# Refining a minibinder against a HigA family antitoxin

The target was a HigA family addiction module antitoxin from Idiomarinaceae, or possibly one domain of it: MRLQMNRVPTHPGTVLLERILKPRQLSLQKAAVNLGVSAKHLSEITRAMKPVTPSMAYRIELATGFSAEMFLRMQIKHDLYQLRQQHFDDVTAIT

The starting design was an 82-residue minibinder: MKLLKELEKALEDEDFDEEIVLKLVRKVFKYFKNNKDIDKKEARKFKKVLEEAFVKLDDSVDDDLLDEIFEYIIYIHDRINQ

Backbone model:
């Protein structure tokens, strides 16, 4: 299955769920054991409610072999896109 | 392997040409897919270089092209872990 093109950067938790866990038929409970985290925490990540932190990215690399750096860059891209949609009244340019 | 080294070199340039890199990624993957003799150690090198390409291109190309590269990475990963 191909991800649809969209202008919102993909959250790395979505990639983990859709491209790694689901194709391997791994439940969140089983994957959480492999990753050494609670099923609740993993669920929040896969639902894009919580970030993939550096610790979590490294756990994913150890468990799956997919690059931690790849997950972290996806997270940064997603976070900056969300921040750019916000207005910050308390920030002025440094000149 | 000549193609893989070409891609690595193309990625080292801070001002790399995205079109050239994408072309090389496609050539590298085609070679990998068509060559059953690539062992697991060598396949990990292909995967690493394609992961670097994904990381460096992630803000420069549209999501469909990033999806294409990620599919290649998954293919190599799955073959390593058969």
């Amino acid at each position: 299955m191909r991800l649809q093109m969209n202008r919102v950067p993909t959250h790395p938790g979505t990639v983990l769920l859709e491209r790694i866990l689901k194709p391997r038929q791994l439940s969140l409970q089983k994957a959480a054991v492999n990753l050494g985290v609670s099923a609740k925490h993993l669920s929040e990540i896969t639902r894009a409610m919580k970030p993939v932190t550096p610790s979590m990215a490294y756990r994913i690399e150890l468990a799956t072999g997919f690059s931690a750096e790849m997950f972290l860059r996806m997270q940064i891209k997603h976070d900056l896109y969300q921040l750019r949609q916000q207005h910050f009244d308390d920030v002025t340019a440094i000149t | 392997m000549k193609l893989l080294k070409e891609l690595e070199k193309a990625l080292e340039d801070e001002d790399f040409d995205e079109e050239i890199v994408l072309k090389l990624v496609r050539k590298v993957f085609k070679y990998f897919k068509n060559n059953k003799d690539i062992d697991k150690k060598e396949a990990r090198k292909f995967k690493k270089v394609l992961e670097e390409a994904f990381v460096k291109l992630d803000d420069s190309v549209d999501d469909d092209l990033l999806d294409e590269i990620f599919e290649y990475i998954i293919y190599i990963h799955d073959r390593i872990n058969q």

In the starting model, binder helices 3 and 4 covered a largely nonpolar site. Binder F54 and V55 lay against the target helix bearing M70, R73 and M74, while binder F70, I73 and I74 gathered around F66 in a target loop. Hydrogen bonds to the target backbone at T64, G65 and S67 bordered this patch.

All structures and binding outcomes here were computed from modelled complexes, and none was measured. Each design was made from the best design so far and compared with it, and only substitutions from higher-ranking designs were carried forward. Substitutions always refer to the binder.

## Design 1: K47Y + E51D + E71L

In binder helix 3, K47 and E51 hydrogen-bonded to the backbone of target G65 and S67, respectively. Binder E71, in helix 4, had no consistent partner. The design ranked lower than the start. Its placement on the target was uncertain, so the loss could not be traced to a particular contact or substitution.

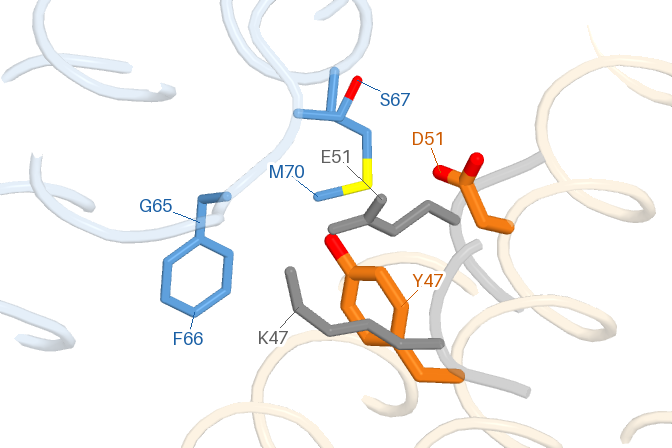
E51D and K47Y near target G65, F66, S67 and M70, with old side chains in gray, new ones in orange and target residues in blue. Only one of the repeated predictions is pictured each time, with dashes for its possible hydrogen bonds; the text goes by what most predictions agree on, which may be fewer bonds.

## Design 2: D58E

Binder D58, in helix 3, used its backbone to hydrogen-bond with target K77. Lengthening the side chain left the ranking essentially unchanged. E58 formed a salt bridge with target K77 and hydrogen bonds with R7 and T10, but these added contacts brought no clear predicted benefit.

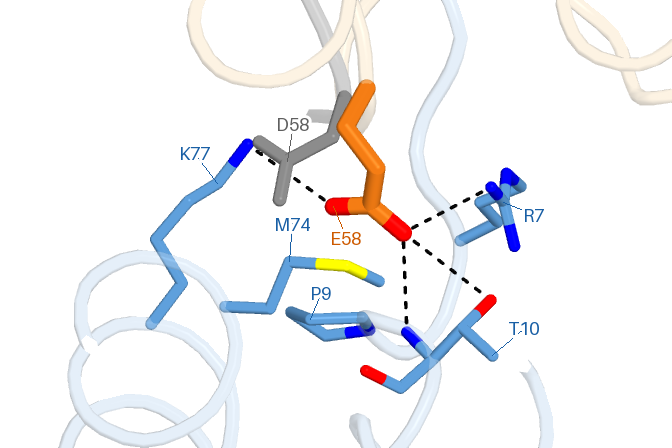
D58E beside target R7, T10 and K77, with the old binder superimposed on the new pose.

## Design 3: S60K

Binder S60 sat in the loop between helices 3 and 4, without lasting contact with the target. With lysine there, the binder was predicted to bind far more tightly, and S60K was kept. K60 made a backbone-to-backbone hydrogen bond with target Q4. Since that bond did not involve the side chain, lysine may have helped by favoring a loop shape that paired with the target's N-terminal segment.

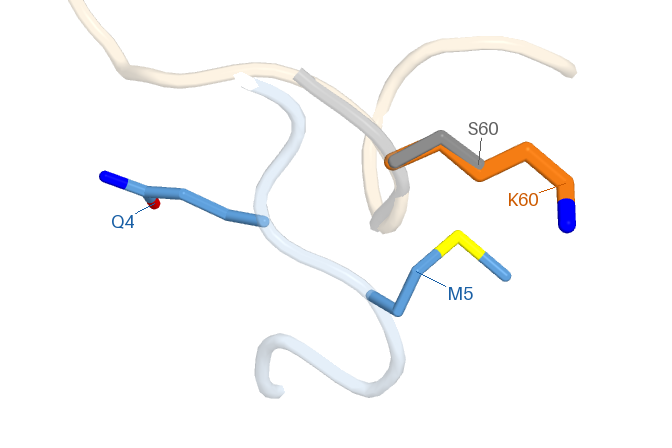
S60K beside target Q4 and M5, with the old binder superimposed on the new pose.

## Design 4: D59V + K60M + F70E

Binder loop residues D59 and K60 paired with the backbone of target R7 and Q4, and the aspartate also formed a salt bridge with target K77. In helix 4, binder F70 nestled among target V15, R19, I20, F66 and M70. The calculation strongly disfavored the combination, and no reliable binding arrangement emerged. Putting a charge into a mostly nonpolar pocket was a plausible cause, though the loop changes could also have contributed.

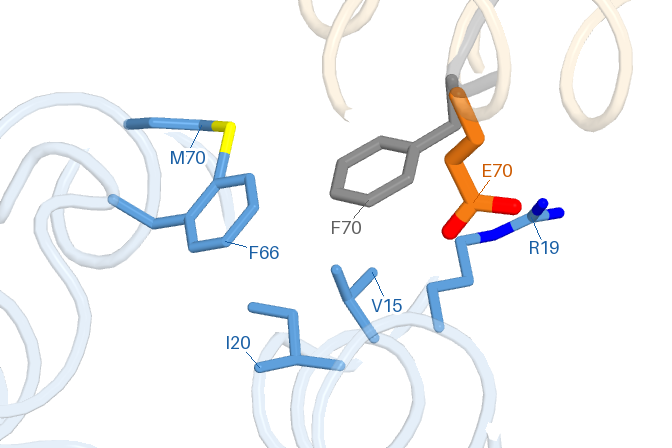
F70E among target V15, R19, I20, F66 and M70, with the variant superimposed on the earlier pose.

## Design 5: L66Q

Binder L66, in helix 4, only grazed target R7 and R19. The glutamine variant ranked lower. The binder shifted, leaving Q66 just within reach of target K77. Binder F54 and V55 lost their contacts with target V15 and M74, respectively, and found others. A nonpolar side chain at position 66 may therefore have helped to position the binder.

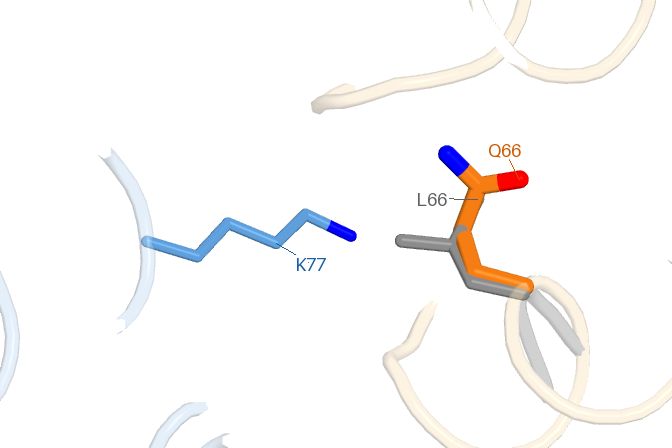
L66Q near target K77, with the old binder superimposed on the new pose.

## Design 6: D59E

Binder D59 paired with the backbone of target R7, rested against P9 and formed a salt bridge with K77. The design with the longer acid was predicted to bind more weakly. E59 kept all these interactions, although binder V55 lost touch with target M74. The local contacts did not explain the result.

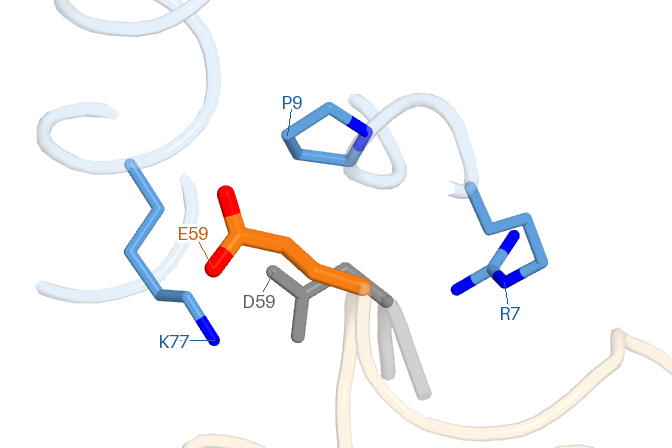
D59E beside target R7, P9 and K77.

## Design 7: E18D + F54M + D58E

Binder E18, in helix 2, touched target L3; binder F54 lay against target V15 and M74; and binder D58 bonded to target R7 and T10. This design ranked below the best design so far. Both acids kept their partners, but M54 contacted target M70 instead, and binder K48 lost its salt bridge to target E69. D58E alone had been neutral in the starting binder, so loss of the aromatic ring was a reasonable, unproven explanation.

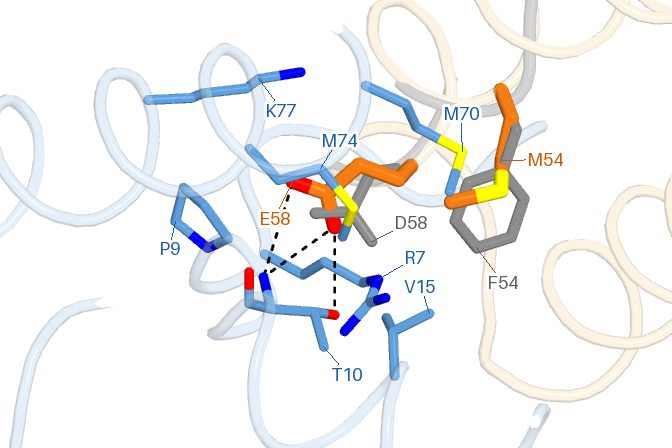
D58E and F54M near target R7, T10, V15, M70 and M74.

## Design 8: K47Y + K48N + E52F

Along binder helix 3, K47 contacted target G65 and F66, K48 paired with target E69, and E52 brushed target R73. The calculation disfavored these substitutions. Y47 hydrogen-bonded to the backbone of target S67 instead of G65, F52 leaned on target R73, and N48 found no regular partner. The new contacts may not have made up for the lost salt bridge and G65 bond.

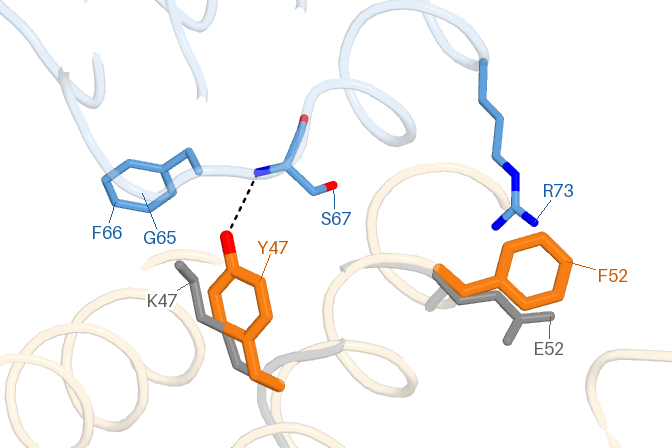
K47Y and E52F near target G65, F66, S67 and R73.

## Design 9: F70W

Binder F70 occupied the pocket lined by target V15, R19, I20, F66 and M70. The tryptophan variant ranked far higher, and F70W joined S60K. W70 touched the same residues, suggesting that its larger ring filled the pocket more completely. Binder K60 also gained a backbone hydrogen bond with target M5.

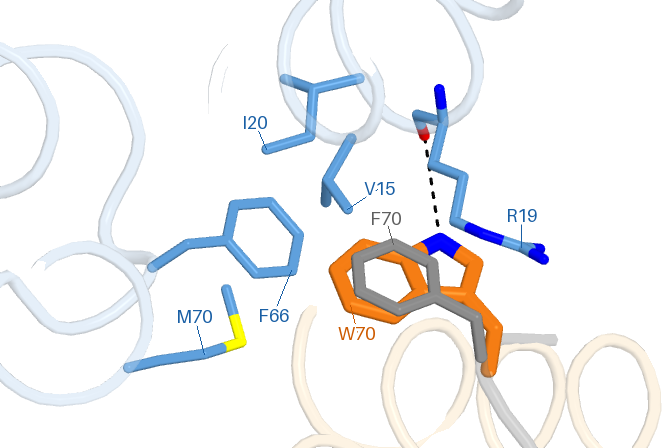
F70W among target V15, R19, I20, F66 and M70.

## Design 10: D59Y

Binder D59 still linked the backbone of target R7 with the positive charge of K77. Tyrosine was predicted to weaken binding. Y59 lay along target R7, V8 and P9 but made neither polar interaction, and binder D58 and K60 lost backbone hydrogen bonds too. Together with D59E, this suggested that the loop needed aspartate's compact shape, and perhaps its charge.

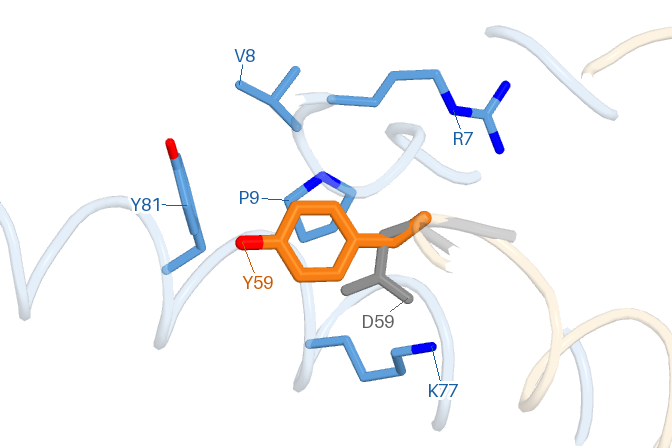
D59Y near target R7, V8, P9, K77 and Y81.

## Design 11: E51W

Binder E51 hydrogen-bonded to both the backbone and side chain of target S67 and touched M70. This design ranked far lower. W51 reached target V15 and F71 and kept the backbone bond, but lost the bond to the serine side chain. Binder F54 parted from target M74, and binder W70 from target M70, so the bulky ring probably disturbed neighboring packing.

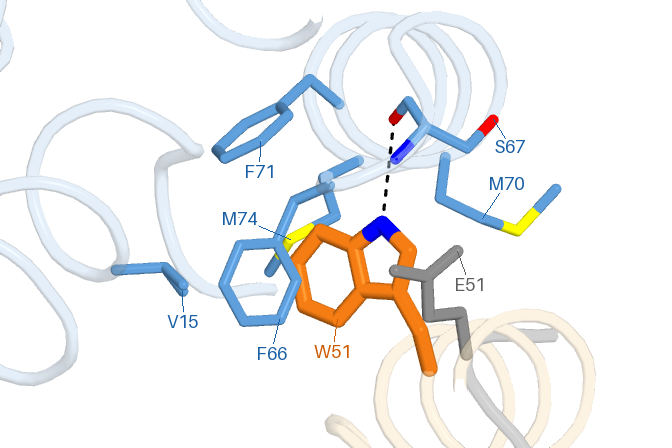
E51W among target V15, S67, M70, F71 and M74.

## Design 12: E18F + E51L + V55L

Binder E18 and E51 hydrogen-bonded to target Q4 and S67, respectively, while binder V55 fitted against target M70, R73 and M74. The resulting binder was predicted to bind more weakly. F18 and L51 touched target L3 and M70 without those hydrogen bonds, and L55 no longer reached target M70. Losing the S67 bonds may have mattered, but no substitution was tested alone.

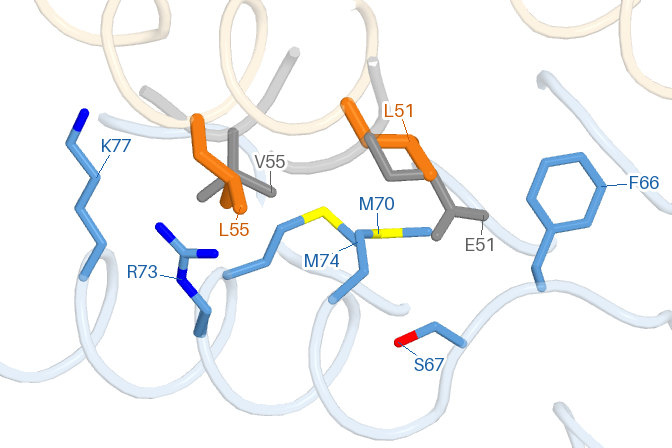
V55L and E51L near target S67, M70, R73 and M74.

## Design 13: K47Q + D63Q + H77N

Binder K47 contacted target G65 and F66. In helix 4, binder D63 formed a salt bridge with target R7, and binder H77 hydrogen-bonded to the backbone of target T64. The calculation favored this design, and all three substitutions were carried forward. Q47 and N77 preserved the bonds to the target backbone. Q63 gave up its salt bridge, while binder D62 gained one with target R2. The benefit may have come from this rearrangement, but could not be assigned to one substitution.

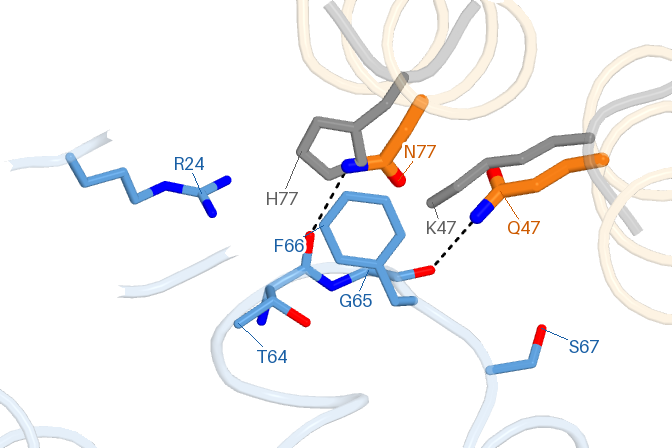
H77N and K47Q near target T64, G65 and F66.

## Design 14: L66M

Binder L66 remained at the fringe of target R7 and R19. Methionine made no appreciable difference to the ranking and was not kept. Its contacts were equally faint, though a few others appeared elsewhere. Unlike glutamine, it may have preserved the nonpolar character useful here.

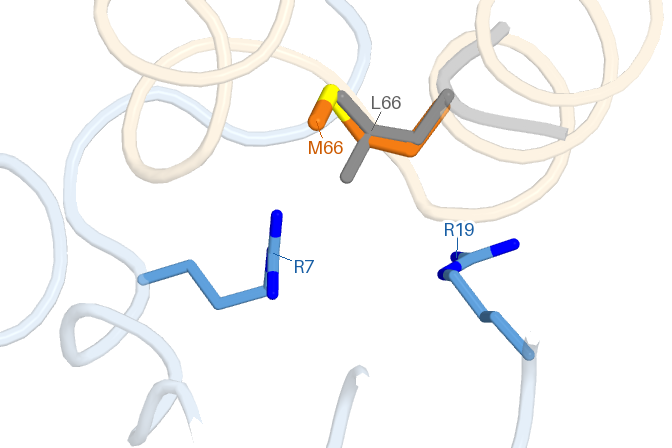
L66M near target R7 and R19.

## Design 15: F54L + V55H + I74S

Binder F54 rested on target R19 and M74, binder V55 on target M70, R73 and M74, and binder I74 on target F66. Predicted binding became far weaker. L54 made no sustained contact, H55 lost both methionines, and S74 scarcely reached target F66. The combined loss of nonpolar packing was the likely cause, despite new salt bridges elsewhere.

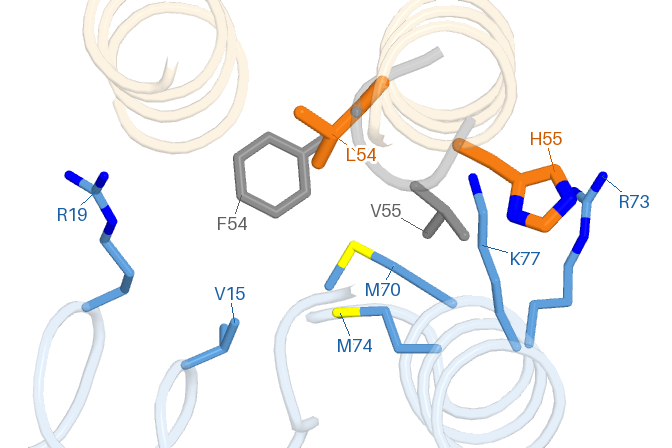
V55H and F54L near target R19, M70, R73 and M74.

## Design 16: L65I

Binder L65, early in helix 4, lay against target R2. Its isomer ranked about level with the best design so far and was not adopted. I65 touched target L3 instead, and the binder loop exchanged its salt bridge with target R2 for contacts with M5. These changes may have balanced out.

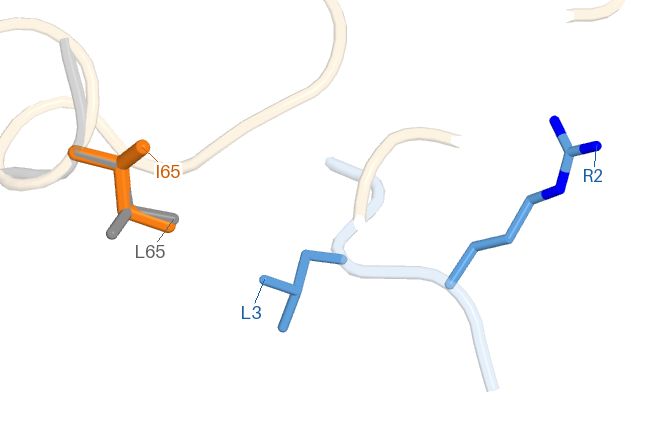
L65I beside target R2 and L3.

## Design 17: I20K + V28T + L66M

Binder I20 and V28, in helix 2, had no persistent target contacts, and binder L66 only skimmed target R7 and R19. The calculation showed no clear preference, and the substitutions were dropped. K20 and T28 stayed out of the interface and M66 remained marginal, which probably explained the indifference.

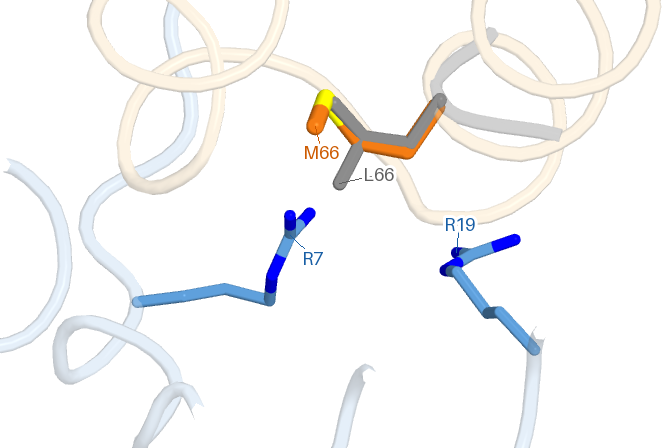
L66M beside target R7 and R19.

## The final design

Design 13 was the best overall, carrying K47Q + S60K + D63Q + F70W + H77N. It ranked far higher than the start, and its interface was predicted with confidence.

Its sequence was: MKLLKELEKALEDEDFDEEIVLKLVRKVFKYFKNNKDIDKKEARKFQKVLEEAFVKLDDKVDQDLLDEIWEYIIYINDRINQ

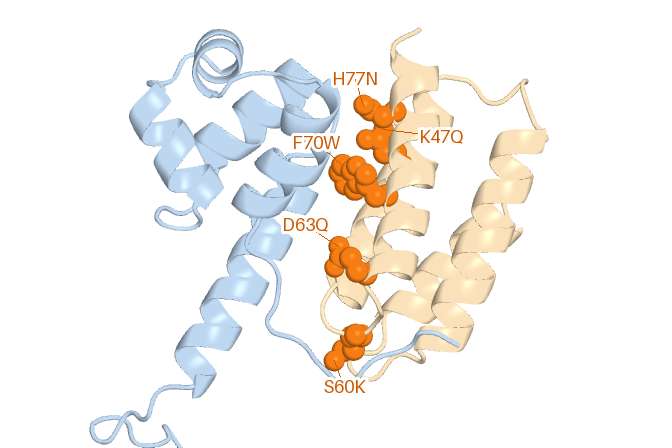
The final complex, with the target in pale blue, the binder in pale orange and side chains that differ from the start as orange spheres.

## What this target wants from a binder

The predictions favored a nonpolar core built around a large aromatic residue at binder position 70, where tryptophan outranked phenylalanine against target V15, R19, I20, F66 and M70. In the final model, it also hydrogen-bonded to the backbone of target R19. Aromatic F54 and compact V55 on the binder covered target M74, while binder I73 and I74 covered target F66.

Around this core, the favored designs made hydrogen bonds to the target backbone. Glutamate at binder position 51 engaged target S67, and polar side chains at 47 and 77, finally glutamine and asparagine, engaged target G65 and T64. The target's N-terminal segment was best served by an acid at binder position 58, aspartate at 59 and lysine rather than serine at 60.

The predictions argued against enlarging binder D59, placing tryptophan at 51 or putting glutamine at 66. With less certainty about individual causes, they also disfavored other replacements of E51, a charge at 70, and smaller or more polar residues across 54, 55 and 74. Conservative nonpolar exchanges at 65 and 66 were tolerated without a predicted gain.